User: Which surface of the target, the putative alpha-neurotoxin RjAa16 from Rhopalurus junceus, does this antibody Fv cover?

Target: KEGYPVDWGNCKYECMSDAYCKDLCVDRKAKSGYCYKLNWFCYCEGLPDDSPIKTNGHCRPGGRRK

Starting binder: VH: QVQLQESGPGLVKPSETLSLTCTVSGGSYDFSSFRWGWIRQPPGKGLEWIGSINRRGLTFYNPSLKSRVTISVDTSKNQFSLKMNSMTAADTAVYYCARGAYEDSEYNPDPVPRYFDYWGQGTLVTVSS VL: QSALTQPPSVSGAPGQRVAISCTGSSAIIEAGSYFHWYQQLPRTAPKLLIYGNDKRPSGVPDRFSGSQSGTSASLVITGLQPEDEADYFCQSWLTNVNLFVFGTGTKVTVL

Predicted starting complex, target first:
Amino acid sequence: KEGYPVDWGNCKYECMSDAYCKDLCVDRKAKSGYCYKLNWFCYCEGLPDDSPIKTNGHCRPGGRRK
Amino acid sequence: QVQLQESGPGLVKPSETLSLTCTVSGGSYDFSSFRWGWIRQPPGKGLEWIGSINRRGLTFYNPSLKSRVTISVDTSKNQFSLKMNSMTAADTAVYYCARGAYEDSEYNPDPVPRYFDYWGQGTLVTVSS
Amino acid sequence: QSALTQPPSVSGAPGQRVAISCTGSSAIIEAGSYFHWYQQLPRTAPKLLIYGNDKRPSGVPDRFSGSQSGTSASLVITGLQPEDEADYFCQSWLTNVNLFVFGTGTKVTVL
């Protein structure tokens, strides 16, 4: 699957470079990743089906997922 | 009611390095929820963004200043700092720290609004011999 | 050559309506960009007045309103009060270069 990788707070990863996002996405077992220049968040392609990606709701840094 | 307070020297000699610290207190329960920025305003003039740092330590700099600016964060002290090398008279300004806000939208590919919702009172930095 | 140009000054009598334009360079500002506004009272820090084109933070009176069209924005103050005498700055974020830009600033004078 593809989408924006998130942390436990449903918060996307801001970026300035494709290399940063590629490393993040590969660490999450994706096939590839890049810095999406329309919003400057990392986007991963080819993630495992159970990998967390951005869902509905706000980013809650330091909080738990619902 | 988050509060931001700048601290550092008000006078810097030409060619030296400016070092400012912003201490964040009160208000929100999560220093690491936001971006933290530095903005300056020469006397009688407009506002210029210097740079920002996010909760993961990623820095964003104004390209016109990038070669001489370093922003860092110490989340254990609720502080972030500005260092600016090679100061000149053109750098005389009031320096503000500010909290950067944005809404992390769902699947939206559109630009996320980015703005500064709380500002410190500012500190005048004069560059003079 | 600012990306966001504002009139240097505007004025109005108490109770009147004033409007402040924030004109974006179409070469630099992308259409549909978000605009934010700050009020700076004399010798004080800027304070957020409008965000996301038209939203007011808690505590900002509803006589302040904002709008956006194309690459430009407008701040309207109705029922002008003496305490509204201040400098006003628009601000946008340039998506293609990830850069914050502020407008040239407008002094509002209450007659």

Reply: Mostly loops: target D7 to M16, L38 to W40, and K54 to P61, numbering each chain sequentially. All structures and binding outcomes here come from computation, not measurement. Binder residues are marked heavy or light; the residues they touch are the target's.

User: Heavy D30 grazes P61 and G62, and heavy L58 rests against C15. Does heavy D30->S with L58->P strengthen or weaken the complex?

Reply: It weakens it, the prediction says, and no reliable pose emerges. Proline may distort CDR-H2, though neither substitution is tested alone.

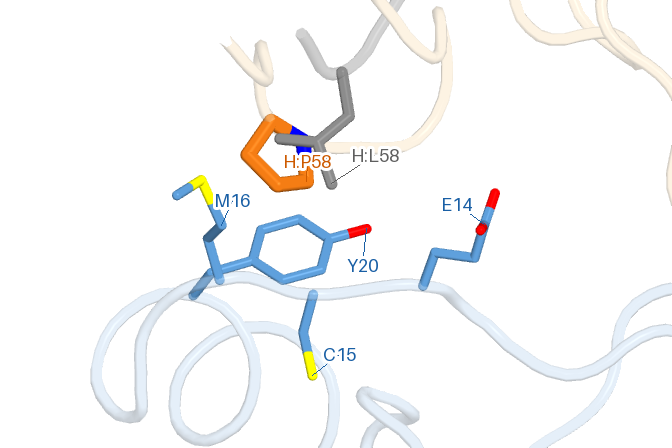
Heavy L58->P near target C15 and M16, with the old side chain gray, the new one orange and target residues blue. The close-ups each come from a single predicted structure, whose polar contacts are dashed; the text goes by what most predictions agree on, which may be fewer bonds.

User: Heavy N54 hydrogen-bonds to E14, heavy R55 pairs with D7 and touches C11 and P61, and heavy P109 skims Y4, Y36 and L38. Would N54->D, R55->Y and P109->Y hurt the grip?

Reply: Yes, predicted binding weakens, and placement is uncertain. Adding negative charge beside E14 while removing positive charge beside D7 plausibly suits neither acid.

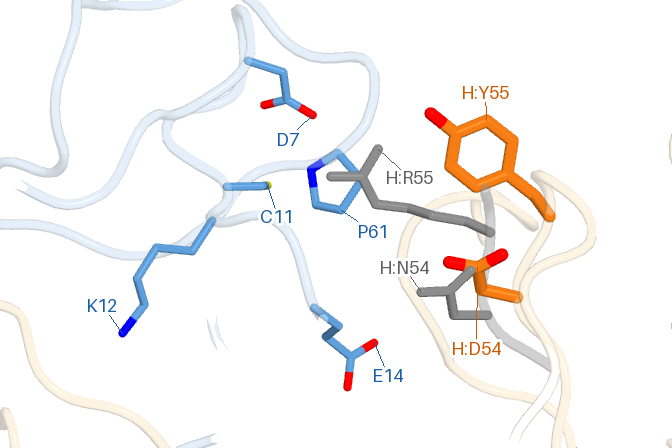
Heavy R55->Y and N54->D overlaid on the earlier pose, near target D7 and E14.

User: Heavy S105 brushes K54, heavy E106 brushes K12 and K54 through G57, and light T95 contacts L38 and W40. True or false: heavy S105->I and E106->H with light T95->S would outperform the baseline.

Reply: True, as modelled, so this becomes the baseline. Heavy I105 lies against G57 and H58, bonding backbone to backbone with G57. Heavy H106 gains a backbone hydrogen bond to K12, and light S95 keeps one to W40. Heavy D104 and P109 add bonds too, suggesting a better-seated CDR-H3.

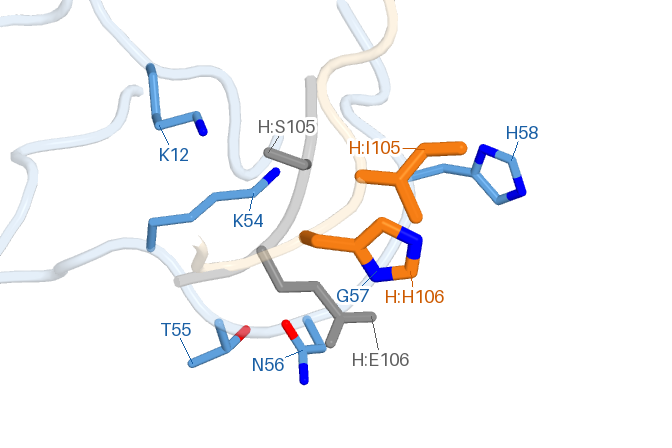
Heavy S105->I and E106->H near target K12, G57 and H58.

User: Is the binder improved by heavy H106->N and light S95->D, at those backbone links to K12 and W40?

Reply: It appears not; computed binding worsens. Both links survive, so the contacts leave this unexplained.

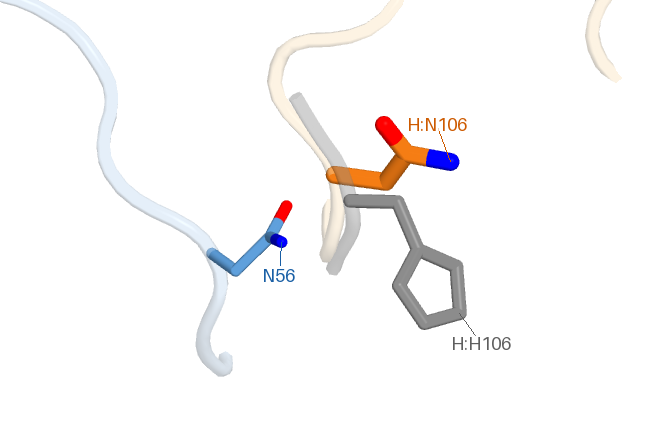
Heavy H106->N beside target N56.

User: In the heavy chain, R56 holds D7, K12 and Y13; Y102 contacts E14 and F41; and D104 salt-bridges K12 and K54 and bonds to C59. Light N96 grazes K37 and W40. Tell me if heavy R56->W, Y102->R and D104->V with light N96->Y compromise binding.

Reply: Yes, predicted binding is severely compromised, with no dependable pose. Tryptophan and valine cannot form the old salt bridges, a likely cost.

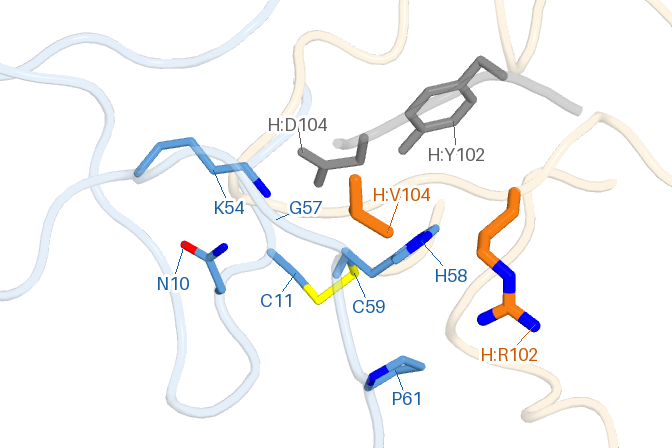
Heavy D104->V and Y102->R overlaid on the earlier pose, near target K54 and C59.

User: Light N98 touches M16 and W40. Is light N98->Q bad news alongside heavy N54->V, R56->S and D104->G, whose old side chains engage E14, D7 and both lysines?

Reply: Yes, very bad news in the prediction, which settles on no pose. Removing several polar anchors together probably explains it.

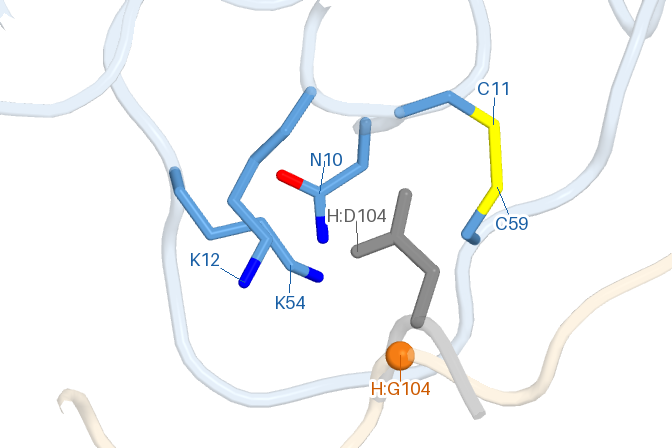
Heavy D104->G near target K12, K54 and C59.

User: In the heavy chain, S32 skims P61, D104 bridges the lysines, Y107 contacts N56, and P111 rests on L38. Do S32->M, D104->Y, Y107->H and P111->R strengthen or weaken the complex?

Reply: They weaken the modelled complex. None of the new residues keeps steady contact, and heavy N54 and R56 lose polar bonds too, suggesting that disrupting CDR-H3 unsettles CDR-H2.

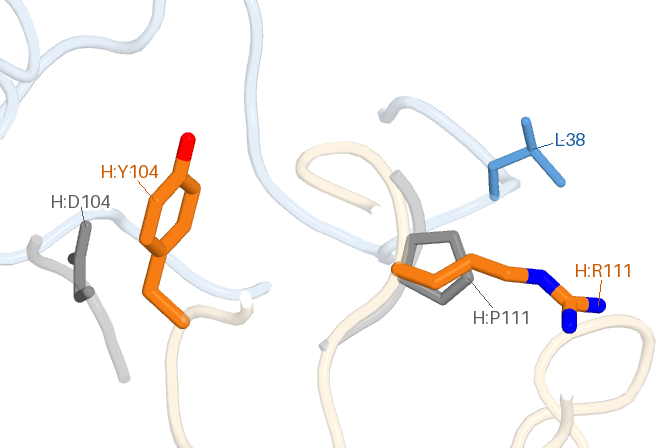
Heavy D104->Y and P111->R near target L38, with the old binder overlaid on the new pose.

User: Heavy L58 meets C15, heavy D104 holds the lysines, heavy N108 brushes Y4 and N39, and light N96 brushes K37 and W40. Would heavy L58->F, D104->G and N108->Q with light N96->L hurt the grip?

Reply: Yes, expected binding falls and the pose is unresolved. The missing aspartate is again a suspect.

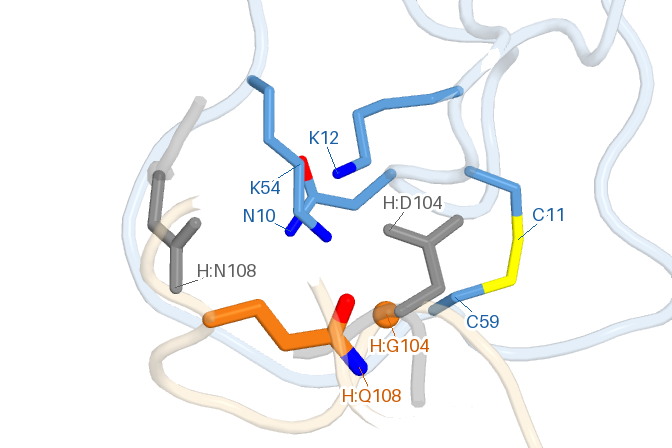
Heavy D104->G and N108->Q near target K12, K54 and C59.

User: Heavy D30 grazes P61, while heavy Y107 leans on N56 and shares a backbone hydrogen bond with it. True or false: D30->N with Y107->D would outperform the baseline.

Reply: True by prediction, and both carry forward. Heavy D107 keeps that bond and nestles against K54 and T55; heavy N30 has no stable contact. An acid may suit the nearby lysine, although no salt bridge appears.

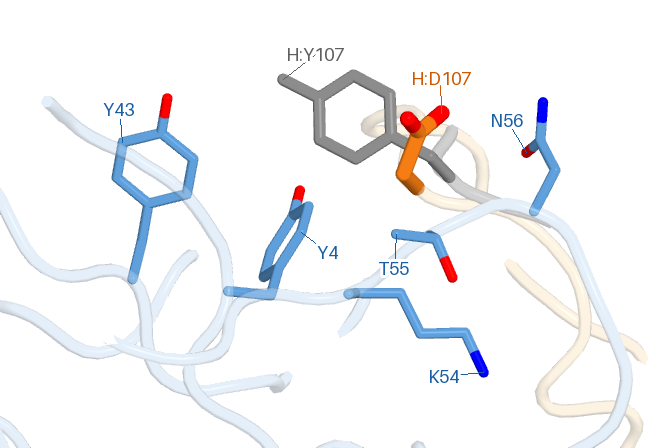
Heavy Y107->D near target K54, T55 and N56.

User: Heavy R56 pairs with D7, heavy D107 sits against K54 and T55, heavy D110 skims N39, and light N98 touches W40. Is the binder improved by heavy R56->S, D107->E and D110->G with light N98->P?

Reply: It appears not; predicted binding worsens sharply. Heavy E107 and light P98 retain contact, but heavy S56 merely brushes Y13 and Y20. Losing the arginine's bonds to D7 and K12 is the likeliest cause.

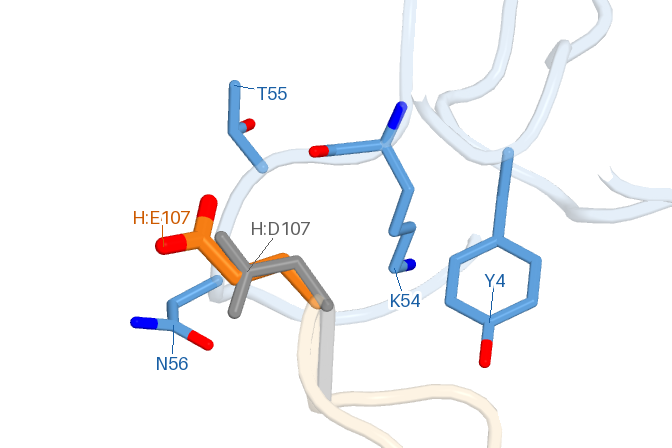
Heavy D107->E near target K54, T55 and N56.

User: Heavy N30 and G100 lack steady contacts, heavy S33 meets P61 and G62, and heavy I105 lies against G57 and H58. Tell me if N30->D, S33->A, G100->L and I105->D compromise binding.

Reply: They don't; they strengthen it in the model, making a new baseline. Heavy D105 keeps the G57 backbone bond and adds a hydrogen bond to H58, heavy A33 still touches P61, and heavy R56 gains a bond to C11's backbone. These gains may offset the salt bridges lost by heavy R55 and R114, but no substitution earns individual credit.

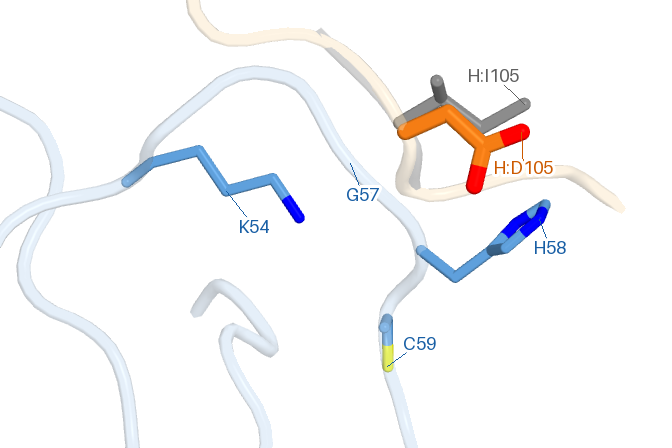
Heavy I105->D near target G57 and H58.

User: In the heavy chain, R55 rests on P61, D104 bridges the lysines, N108 grazes Y4, K12 and N39, and P109 contacts Y36 and N39. Are R55->K, D104->L, N108->S and P109->G bad news?

Reply: Yes, predicted binding drops steeply, leaving no trustworthy pose. Leucine cannot pair with lysines, and glycine may slacken the loop.

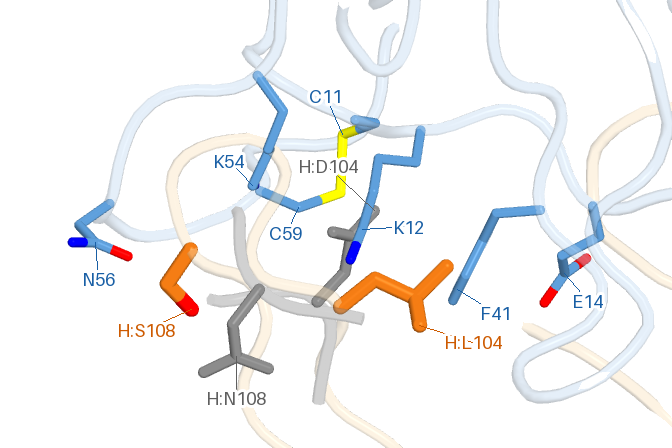
Heavy D104->L and N108->S overlaid on the earlier pose, near target K12 and K54.

User: Heavy H106 has its backbone link to K12, and heavy N108 still skims Y4, K12 and N39. Does H106->S with N108->S strengthen or weaken the complex?

Reply: It strengthens the computed complex, and both join the baseline. Heavy S106 keeps the link and adds a hydrogen bond to N56, while heavy S108 stays peripheral. The small hydroxyl side chain at 106 probably fits this polar pocket.

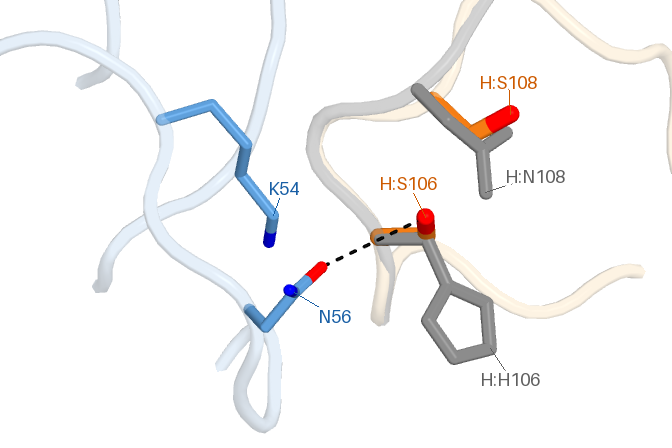
Heavy H106->S and N108->S near target K54 and N56.

User: Heavy R56 engages D7 and C11 through Y13, heavy D105 bonds to G57, and light N98 touches W40. Would heavy R56->S and D105->S with light N98->R hurt the grip?

Reply: Yes, modelled binding weakens greatly. Heavy S105 keeps its bond and light R98 meets M16 and W40, but heavy S56 loses steady contact. Heavy R55 takes over D7 and K12, apparently without compensating. Every R56->S mutant also changes light N98, so the blame remains uncertain.

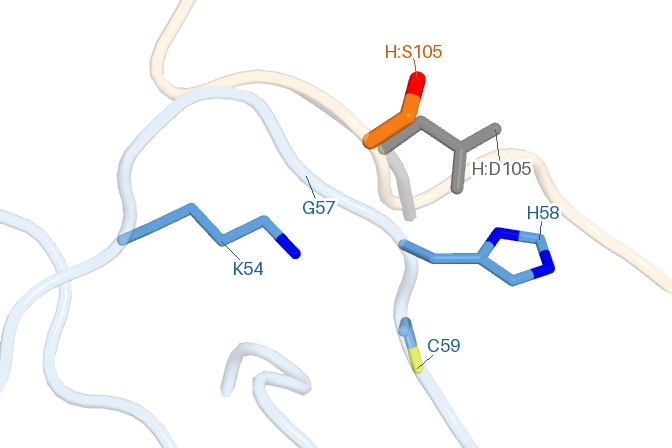
Heavy D105->S near target G57 and H58.

User: Heavy L58 covers C15 and M16, heavy D105 and R114 bond to the backbones of G57 and N39 respectively, and light N96 grazes K37 and W40. True or false: heavy L58->V, D105->L and R114->N with light N96->E would outperform the baseline.

Reply: False, it is predicted to underperform badly, in a shifted pose. Heavy L105 keeps its bond, but heavy V58 and N114 seem too short to maintain the old contacts, and heavy Y102 loses its bond to E14.

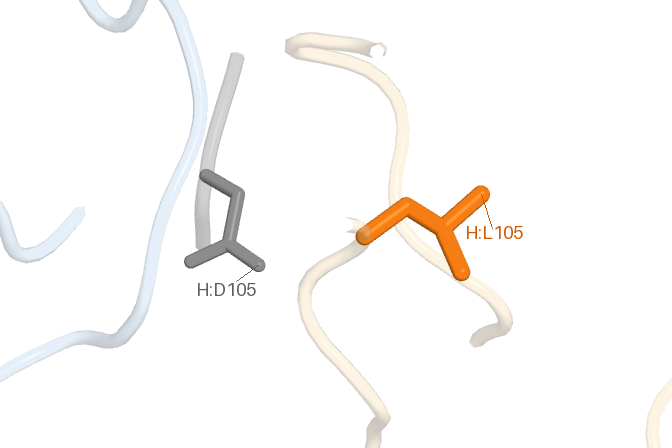
Heavy D105->L, with the old binder overlaid on the new pose.

User: Which design comes out best, and what does this target want?

Reply: The baseline with heavy S106 and S108, predicted to bind far better than the start: VH: QVQLQESGPGLVKPSETLSLTCTVSGGSYDFSAFRWGWIRQPPGKGLEWIGSINRRGLTFYNPSLKSRVTISVDTSKNQFSLKMNSMTAADTAVYYCARLAYEDDSDSPDPVPRYFDYWGQGTLVTVSS VL: QSALTQPPSVSGAPGQRVAISCTGSSAIIEAGSYFHWYQQLPRTAPKLLIYGNDKRPSGVPDRFSGSQSGTSASLVITGLQPEDEADYFCQSWLSNVNLFVFGTGTKVTVL

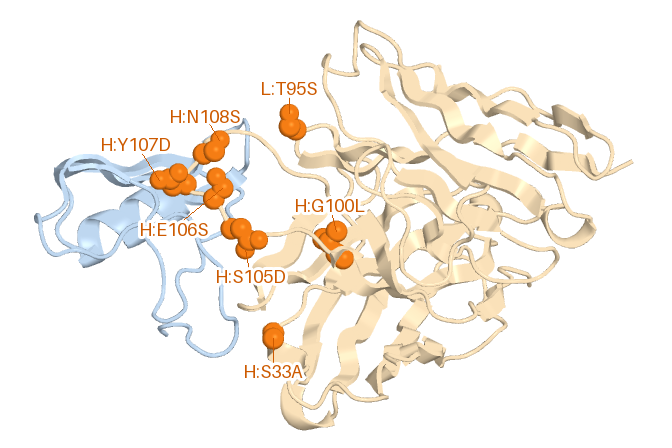
The final complex, target pale blue and binder pale orange, with side chains differing from the start as orange spheres.

The predictions favor matched charges: aspartate at heavy 104 for K12 and K54, arginine at heavy 56 for D7, and hydrogen-bond donors at heavy R35, N54 and Y102 for E14. They favor small polar or acidic residues at heavy 105 to 107, along the target's K54 to H58 stretch, where backbone bonds do much of the holding. Around these, heavy L58 and F60 cover C15 and M16, heavy P109 and P111 meet Y36 and L38, heavy R114 reaches N39, and light W93 covers W40.

Avoid replacing heavy D104 or R56, and be wary of altering heavy L58. Every such mutant fares worse in the predictions, though always with other substitutions present.